# Substitutions in a minibinder against a bacterial BrnT family toxin

Target, a BrnT family toxin: MNFDWDESKNSINRDKHGVSFEDAQEAFFDPHRLIRADTLHSNTEPRFFCYGMVADRVLTVRFNLHDGSIRIFGAAWWWKGAWEYENR

Starting minibinder: QYSKAQLDPLFEKLDSVFKQKAAEGKTLKEIIKAMEKAVGSKEVVAKFLRLMSPEPGYQKLAAQ

In silico complex, binder last:
Amino acid sequence: MNFDWDESKNSINRDKHGVSFEDAQEAFFDPHRLIRADTLHSNTEPRFFCYGMVADRVLTVRFNLHDGSIRIFGAAWWWKGAWEYENR
Amino acid sequence: QYSKAQLDPLFEKLDSVFKQKAAEGKTLKEIIKAMEKAVGSKEVVAKFLRLMSPEPGYQKLAAQ
Repeated sequence: MNFDWDESKNSINRDKHGVSFEDAQEAFFDPHRLIRADTLHSNTEPRFFCYGMVADRVLTVRFNLHDGSIRIFGAAWWWKGAWEYENR
Repeated sequence: QYSKAQLDPLFEKLDSVFKQKAAEGKTLKEIIKAMEKAVGSKEVVAKFLRLMSPEPGYQKLAAQ
């Protein structure tokens, strides 16, 4: 699995949500991770949520697929992601 | 007892109440009371708060 991201977005995400994209990669290695399509924002290119365990909590990671890599563009501790992960 | 289908819309409503009251400058205690009034159940609110507790917006208010 290869990851990339815009470092300026990573910096904003750390400041706003207290989590880095480096840490968000961990969600993809959770064997119980949940992948959901973001149907509201997939008009021009497909976007997805990954709900996965990071530091004993469910993290929501926003990503798309870019040249065979996972491009992360957002990550947050989001109640709805935790809810979906717990009640799948 | 509540199913996922019953809780989904209640949790969306509680999320909306939290955001609205936080933007108005309410304390966490005031927000919890508004949530309980909005859905008529302390149990449902308690379930939601457990899910929301890792969010920075919640943690900021809880630290006050």

All structures and binding effects below are computed predictions, not experimental measurements.

## Lys4Glu and Asp15Ala

Both substitutions were in the binder's first helix. Lys4 lay against the target's Trp83 and Asn87 and formed a salt bridge with its Glu84, while Asp15 touched and hydrogen-bonded to target Trp79. Predicted binding was much weaker, and the mutant could not be placed reliably. Glutamate might repel target Glu84 and alanine cannot make the side-chain hydrogen bond, but the two effects were not separated.

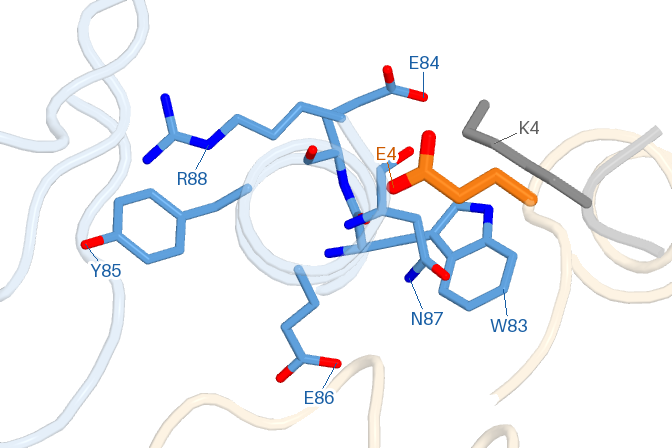
Lys4Glu overlaid on the earlier pose near target Trp83, Glu84 and Asn87, with the old side chain gray, the new one orange and target residues blue. Only one of the repeated predictions is pictured each time, with dashes for its possible hydrogen bonds; some don't hold up in repeat predictions, and the text doesn't count them.

## Met52Lys

Met52, in the binder's third helix, only grazed target Trp79. Lysine here was computed to be highly unfavorable, leaving the binding mode uncertain. So marginal a contact does not readily explain so large an effect, and the starting design remained the running best.

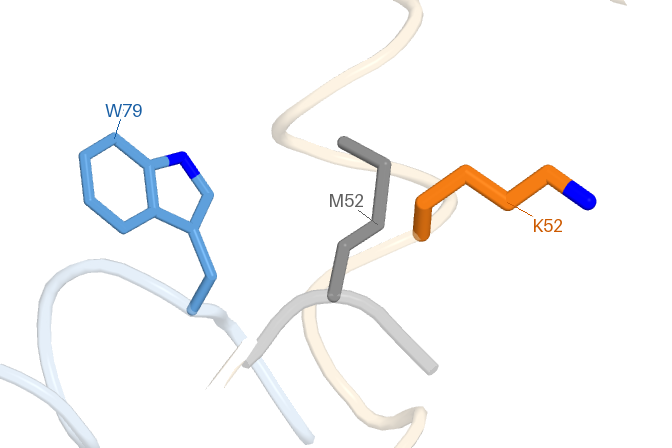
Met52Lys beside target Trp79.

## Lys19Glu

Lys19, in the first helix of the binder, had no lasting contact with the target. Reversing its charge left predicted binding about the same. Glu19 also stayed clear of the target, which probably explains the indifference. The running best did not change.

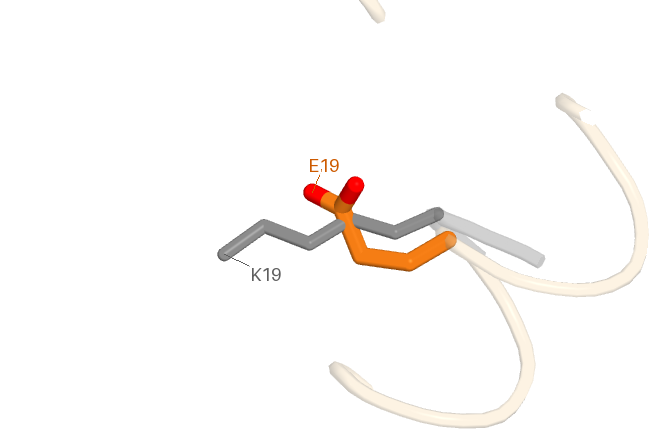
Lys19Glu, with no target residue close enough to be drawn.

## Leu7Met

The binder's Leu7 rested against target Trp83 from the first helix. This mutant greatly underperformed the running best in silico, and no dependable pose emerged. Methionine is also hydrophobic, so branched, less flexible leucine may simply have fitted the indole ring better.

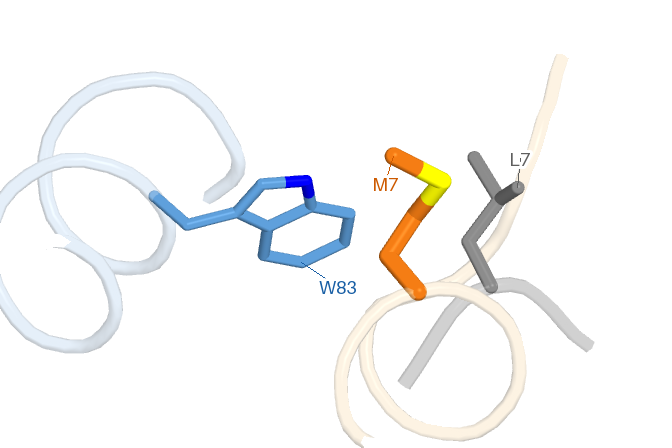
Leu7Met next to target Trp83.

## Phe48Asn

Phe48 reached from the binder's third helix to target Trp79. Asparagine was predicted to weaken binding severely, and the complex lost any well-defined arrangement. A small polar amide is probably a poor replacement for a broad nonpolar ring beside tryptophan.

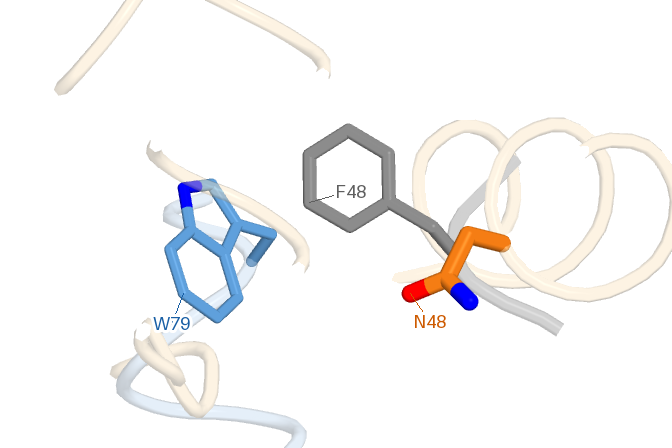
Phe48Asn superimposed on the earlier pose, with target Trp79.

## Phe11Asn

From the first helix, binder Phe11 touched both Trp79 and Trp83 of the target. With asparagine, predicted binding was far weaker and the pose unresolved. The likely cause was the loss of a hydrophobic surface shared between the two tryptophans.

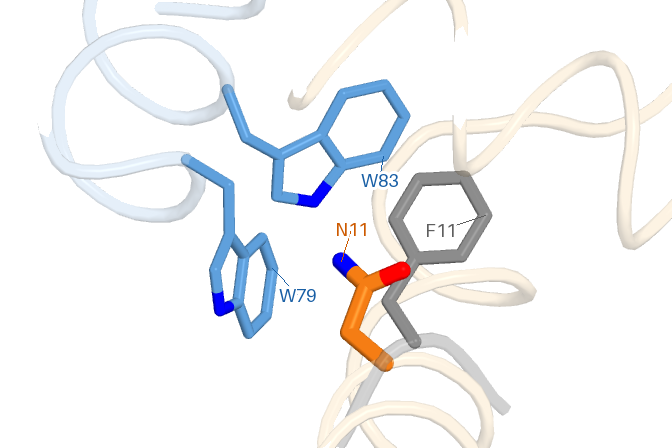
Phe11Asn overlaid on the earlier pose beside target Trp79 and Trp83.

## Leu51Phe and Met52Lys

These binder positions are neighbors in the third helix. Leu51 contacted target Ala82 and Trp83, and Met52 brushed target Trp79. The mutant scored far below the running best in silico and had no trustworthy placement. Met52Lys alone had already done the same, so this said little about phenylalanine.

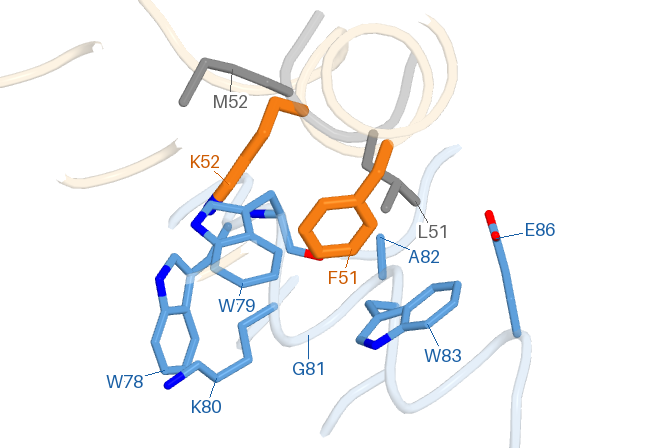
Leu51Phe and Met52Lys laid onto the earlier pose, near target Trp79, Ala82, Trp83 and Glu86.

## Glu55Phe

Glu55, in the loop after the binder's third helix, leaned on target Trp79 and hydrogen-bonded to its backbone. The substitution was computed to be very unfavorable, with no convincing bound structure. Phenylalanine's side chain cannot form that bond, which may have mattered in this particular design.

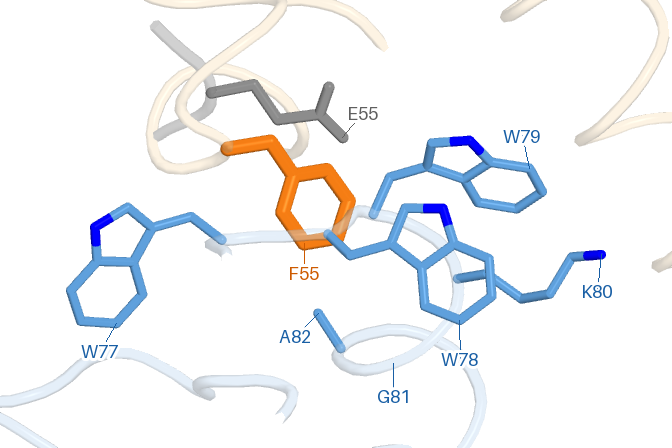
Glu55Phe placed on the earlier pose, alongside target Trp77, Trp78 and Trp79.

## Lys19Glu and Pro54Val

Binder Lys19 was out of contact, whereas Pro54, at the end of the third helix, sat against target Arg57 and Trp77. Predicted binding was stronger, and this mutant became the running best.

Glu19 still made no steady contact. Val54 formed a backbone hydrogen bond to target Arg57 and nestled against target Trp77, Trp78 and Ala82. The binder's Leu51 picked up target Trp79, its Pro56 traded target His17 for Trp77, and its Asp8 was no longer close to the like-charged target Glu84. Since Lys19Glu alone had been neutral, valine was the probable source of the gain. Removing proline's ring may have let the helix end settle more closely onto the target.

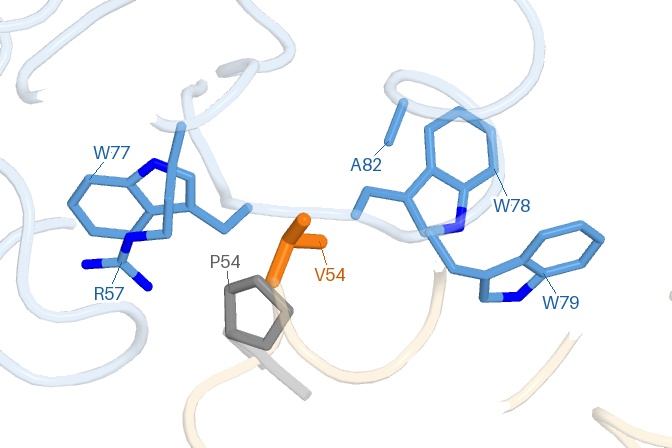
Pro54Val among target Arg57, Trp77, Trp78, Trp79 and Ala82.

## Lys4Pro and Glu55Asp

Binder Lys4 held its contacts with target Trp83, Glu84 and Asn87. Binder Glu55 now lay along target Trp78 as well as Trp79, still bonded to the latter's backbone. The pair was predicted to weaken binding greatly, and the pose became uncertain. Proline cannot form the salt bridge and can disturb a helix, while aspartate has a shorter reach, so either could have been responsible.

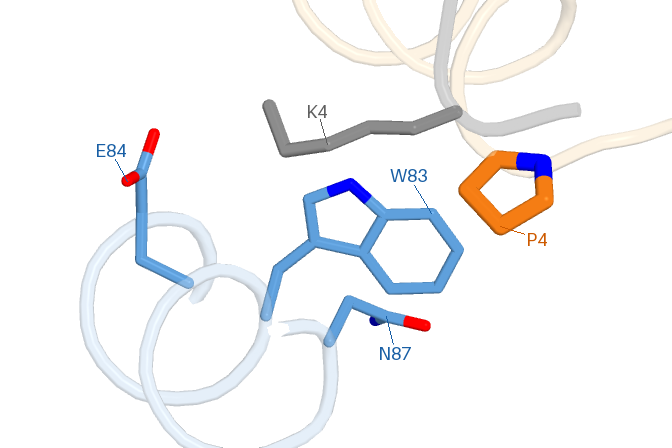
Lys4Pro near target Trp83, Glu84 and Asn87.

## Phe11Met and Phe48Trp

Both of these binder phenylalanines touched target Trp79, and Phe11 also met target Trp83. The mutant underperformed the running best by a wide margin in silico and could not be positioned with confidence. Keeping the side chains hydrophobic was not enough. Methionine lacks a flat ring and tryptophan might crowd the site, though neither was tested alone.

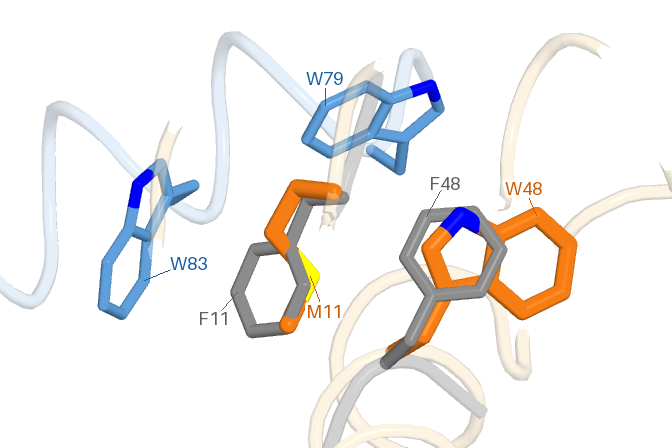
Phe11Met and Phe48Trp overlaid on the earlier pose, with target Trp79 and Trp83.

## Met52Lys with Glu19 and Val54 present

In the running best, binder Met52 lay properly against target Trp79 rather than just grazing it. This time lysine was predicted to strengthen binding, and it was carried forward.

Lys52 kept the contact with target Trp79. Lysine can lay its hydrocarbon stretch along an indole and may add a cation–π attraction. The contacts do not fully explain the reversal from the starting design, but the adjustment around binder Val54 may have given lysine a more suitable position.

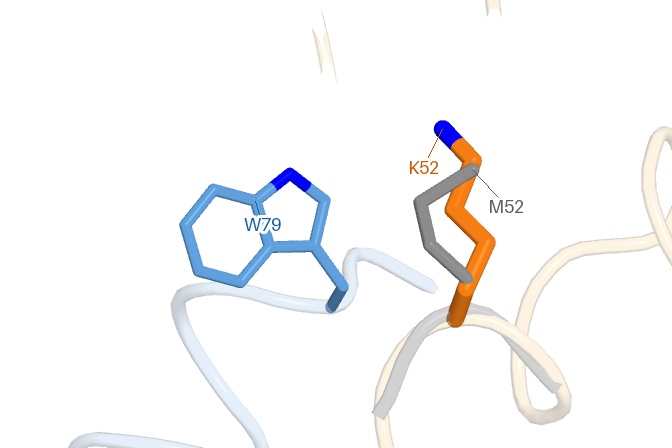
Met52Lys against target Trp79.

## Lys4Arg and Asp15Ile

In the binder's first helix, Lys4 was paired with target Glu84 and touched Trp83 and Asn87, while Asp15 hydrogen-bonded to target Trp79. Predicted binding was far weaker, without a reliable pose. Arginine preserves the charge, whereas isoleucine cannot keep the hydrogen bond. That casts some suspicion on position 15, but arginine's larger head group could also have fitted badly.

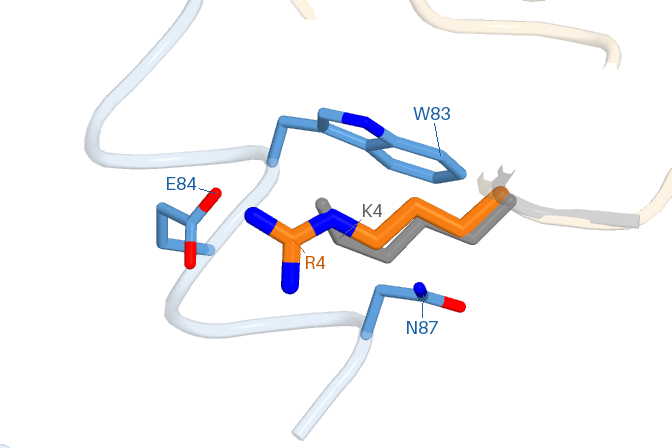
Lys4Arg superimposed on the earlier pose beside target Trp83, Glu84 and Asn87.

## Lys47Tyr and Glu55Asp

Lys47, in the binder's third helix, had no persistent target contact, and binder Glu55 engaged target Trp78 and Trp79. Together the substitutions were computed to be strongly unfavorable.

Tyr47 reached target Trp83, and Asp55 kept the contact and backbone hydrogen bond with target Trp79 but lost Trp78. Binder Val54 gained target Trp79, yet both it and Leu51 left target Ala82. The salt bridge from binder Arg50 to target Glu86 broke, and binder Asp8 again approached target Glu84. These changes apparently outweighed the new aromatic contact, though neither substitution can be singled out.

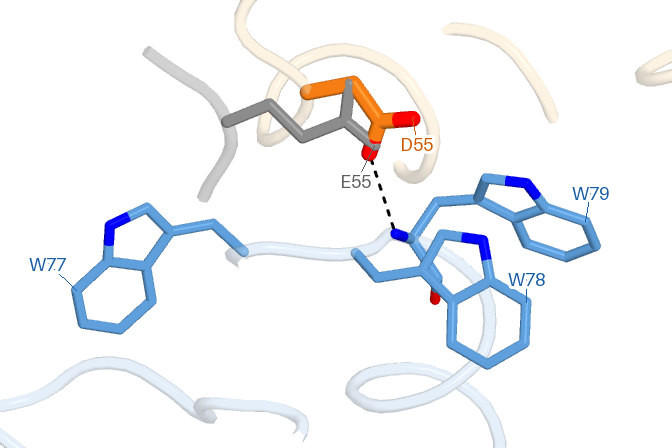
Glu55Asp near target Trp77, Trp78 and Trp79.

## Lys52Val

The binder's Lys52 ran alongside target Trp79. With valine there, the mutant scored well below the running best in silico, a large drop. Val52 still touched that tryptophan, but binder Val54 lost target Trp78 and Ala82, and binder Asp8 drew near target Glu84. A short, β-branched residue may have supported the helix end less well than long, flexible lysine or methionine.

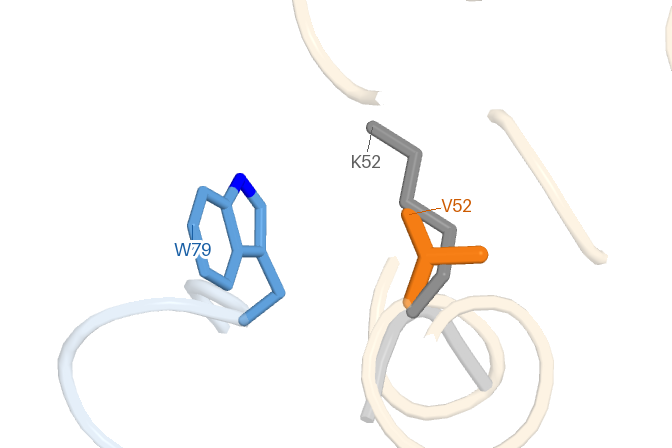
Lys52Val beside target Trp79.

## Glu12Trp and Lys47Trp

Glu12, in the binder's first helix, touched target Trp79 and formed a salt bridge with target Lys80. Binder Lys47 had no steady partner. Predicted binding was much weaker for this mutant.

The pose shifted, with Trp12 lying against target Trp78 and Lys80, Trp47 finding no stable contact, and binder Val54 losing target Ala82. Exchanging a salt bridge for a bulky ring plausibly displaced the binder, although Trp47 may have contributed indirectly.

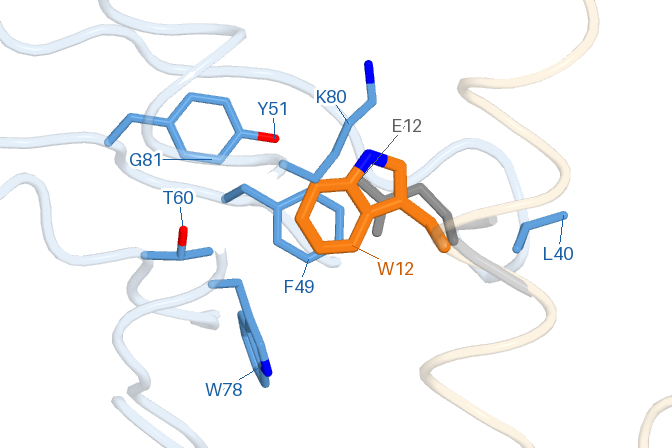
Glu12Trp with the old binder laid onto the new pose, near target Phe49, Tyr51, Trp78 and Lys80.

## Glu55Trp

Binder Glu55 lay against target Trp78 and Trp79 and bonded to the backbone of Trp79. Tryptophan made essentially no difference to predicted binding, so the running best kept glutamate.

Trp55 only skimmed target Trp77, and binder Val54 lost target Ala82. The contacts do not explain why these losses were tolerated. The hydrogen bond appeared dispensable in this design, so the earlier Glu55Phe result may have depended on its background.

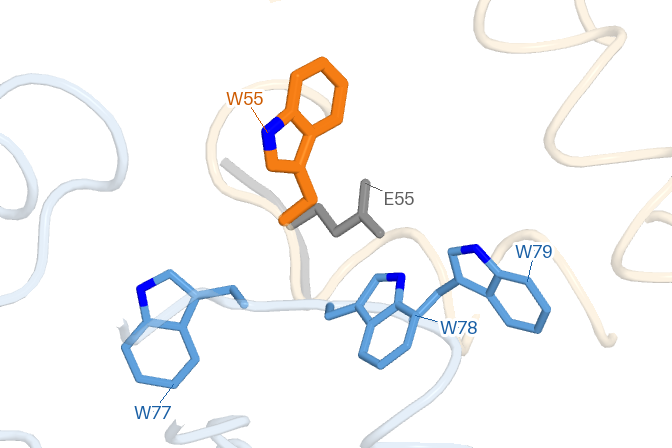
Glu55Trp next to target Trp77, Trp78 and Trp79.

## Leu51Phe

Leu51, in the binder's third helix, touched target Trp79, Ala82 and Trp83. Phenylalanine was computed to be favorable, and the mutant became the running best.

Phe51 kept target Ala82 and Trp83, gave up Trp79 and extended to Glu86. Its larger ring probably covered this face of the target helix better, enough to offset binder Asp8 returning close to target Glu84. Phe51 and Lys52 had fared badly together in the starting design, which suggests that the pair relied on Val54.

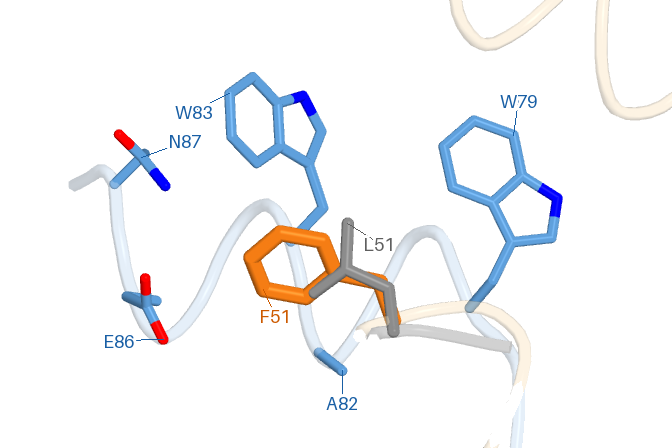
Leu51Phe among target Trp79, Ala82, Trp83, Glu86 and Asn87.

## The final design

The best design overall carried Lys19Glu, Leu51Phe, Met52Lys and Pro54Val. Its predicted binding was far stronger than that of the starting design, and its interface was modelled with confidence, with binder Lys47 now also touching target Trp83.

Final sequence: QYSKAQLDPLFEKLDSVFEQKAAEGKTLKEIIKAMEKAVGSKEVVAKFLRFKSVEPGYQKLAAQ

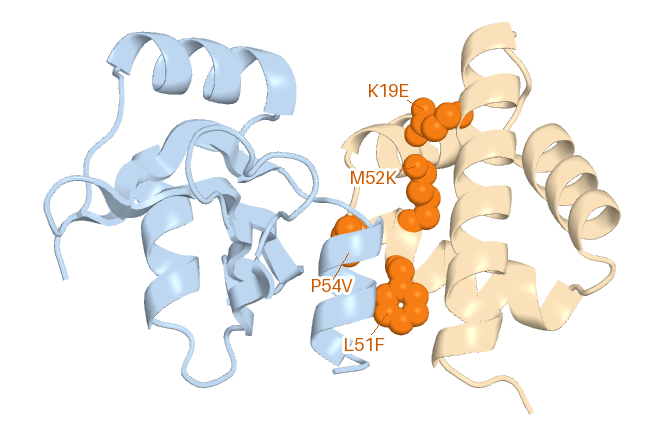
The whole final complex, with the target pale blue, the binder pale orange and side chains that differ from the start as orange spheres.

## What this target wants from a binder

The predictions favor closely fitted nonpolar side chains around the target's Trp79 and Trp83: leucine at binder position 7 and phenylalanine at 11, 48 and 51. They also favor valine at binder position 54, reaching target Arg57, Trp77, Trp78 and Ala82. With that valine present, lysine was preferred at 52, against target Trp79.

Around this core, the best model kept salt bridges from binder Lys4, Glu12 and Arg50 to target Glu84, Lys80 and Glu86, respectively. Binder Asp8 hydrogen-bonded to target Trp83, and binder Asp15 and Glu55 to target Trp79. These are sensible to retain, though most were never tested individually. Binder position 19 tolerated either charge, and 55 tolerated tryptophan in a later design.

The predictions argue against asparagine at binder positions 11 or 48, methionine at 7 and valine at 52, and, less certainly, against aspartate at 55 or large aromatics at 12 and 47. A tryptophan-rich site did not reward added rings indiscriminately: the computed benefit depended on fit and on the neighboring residues.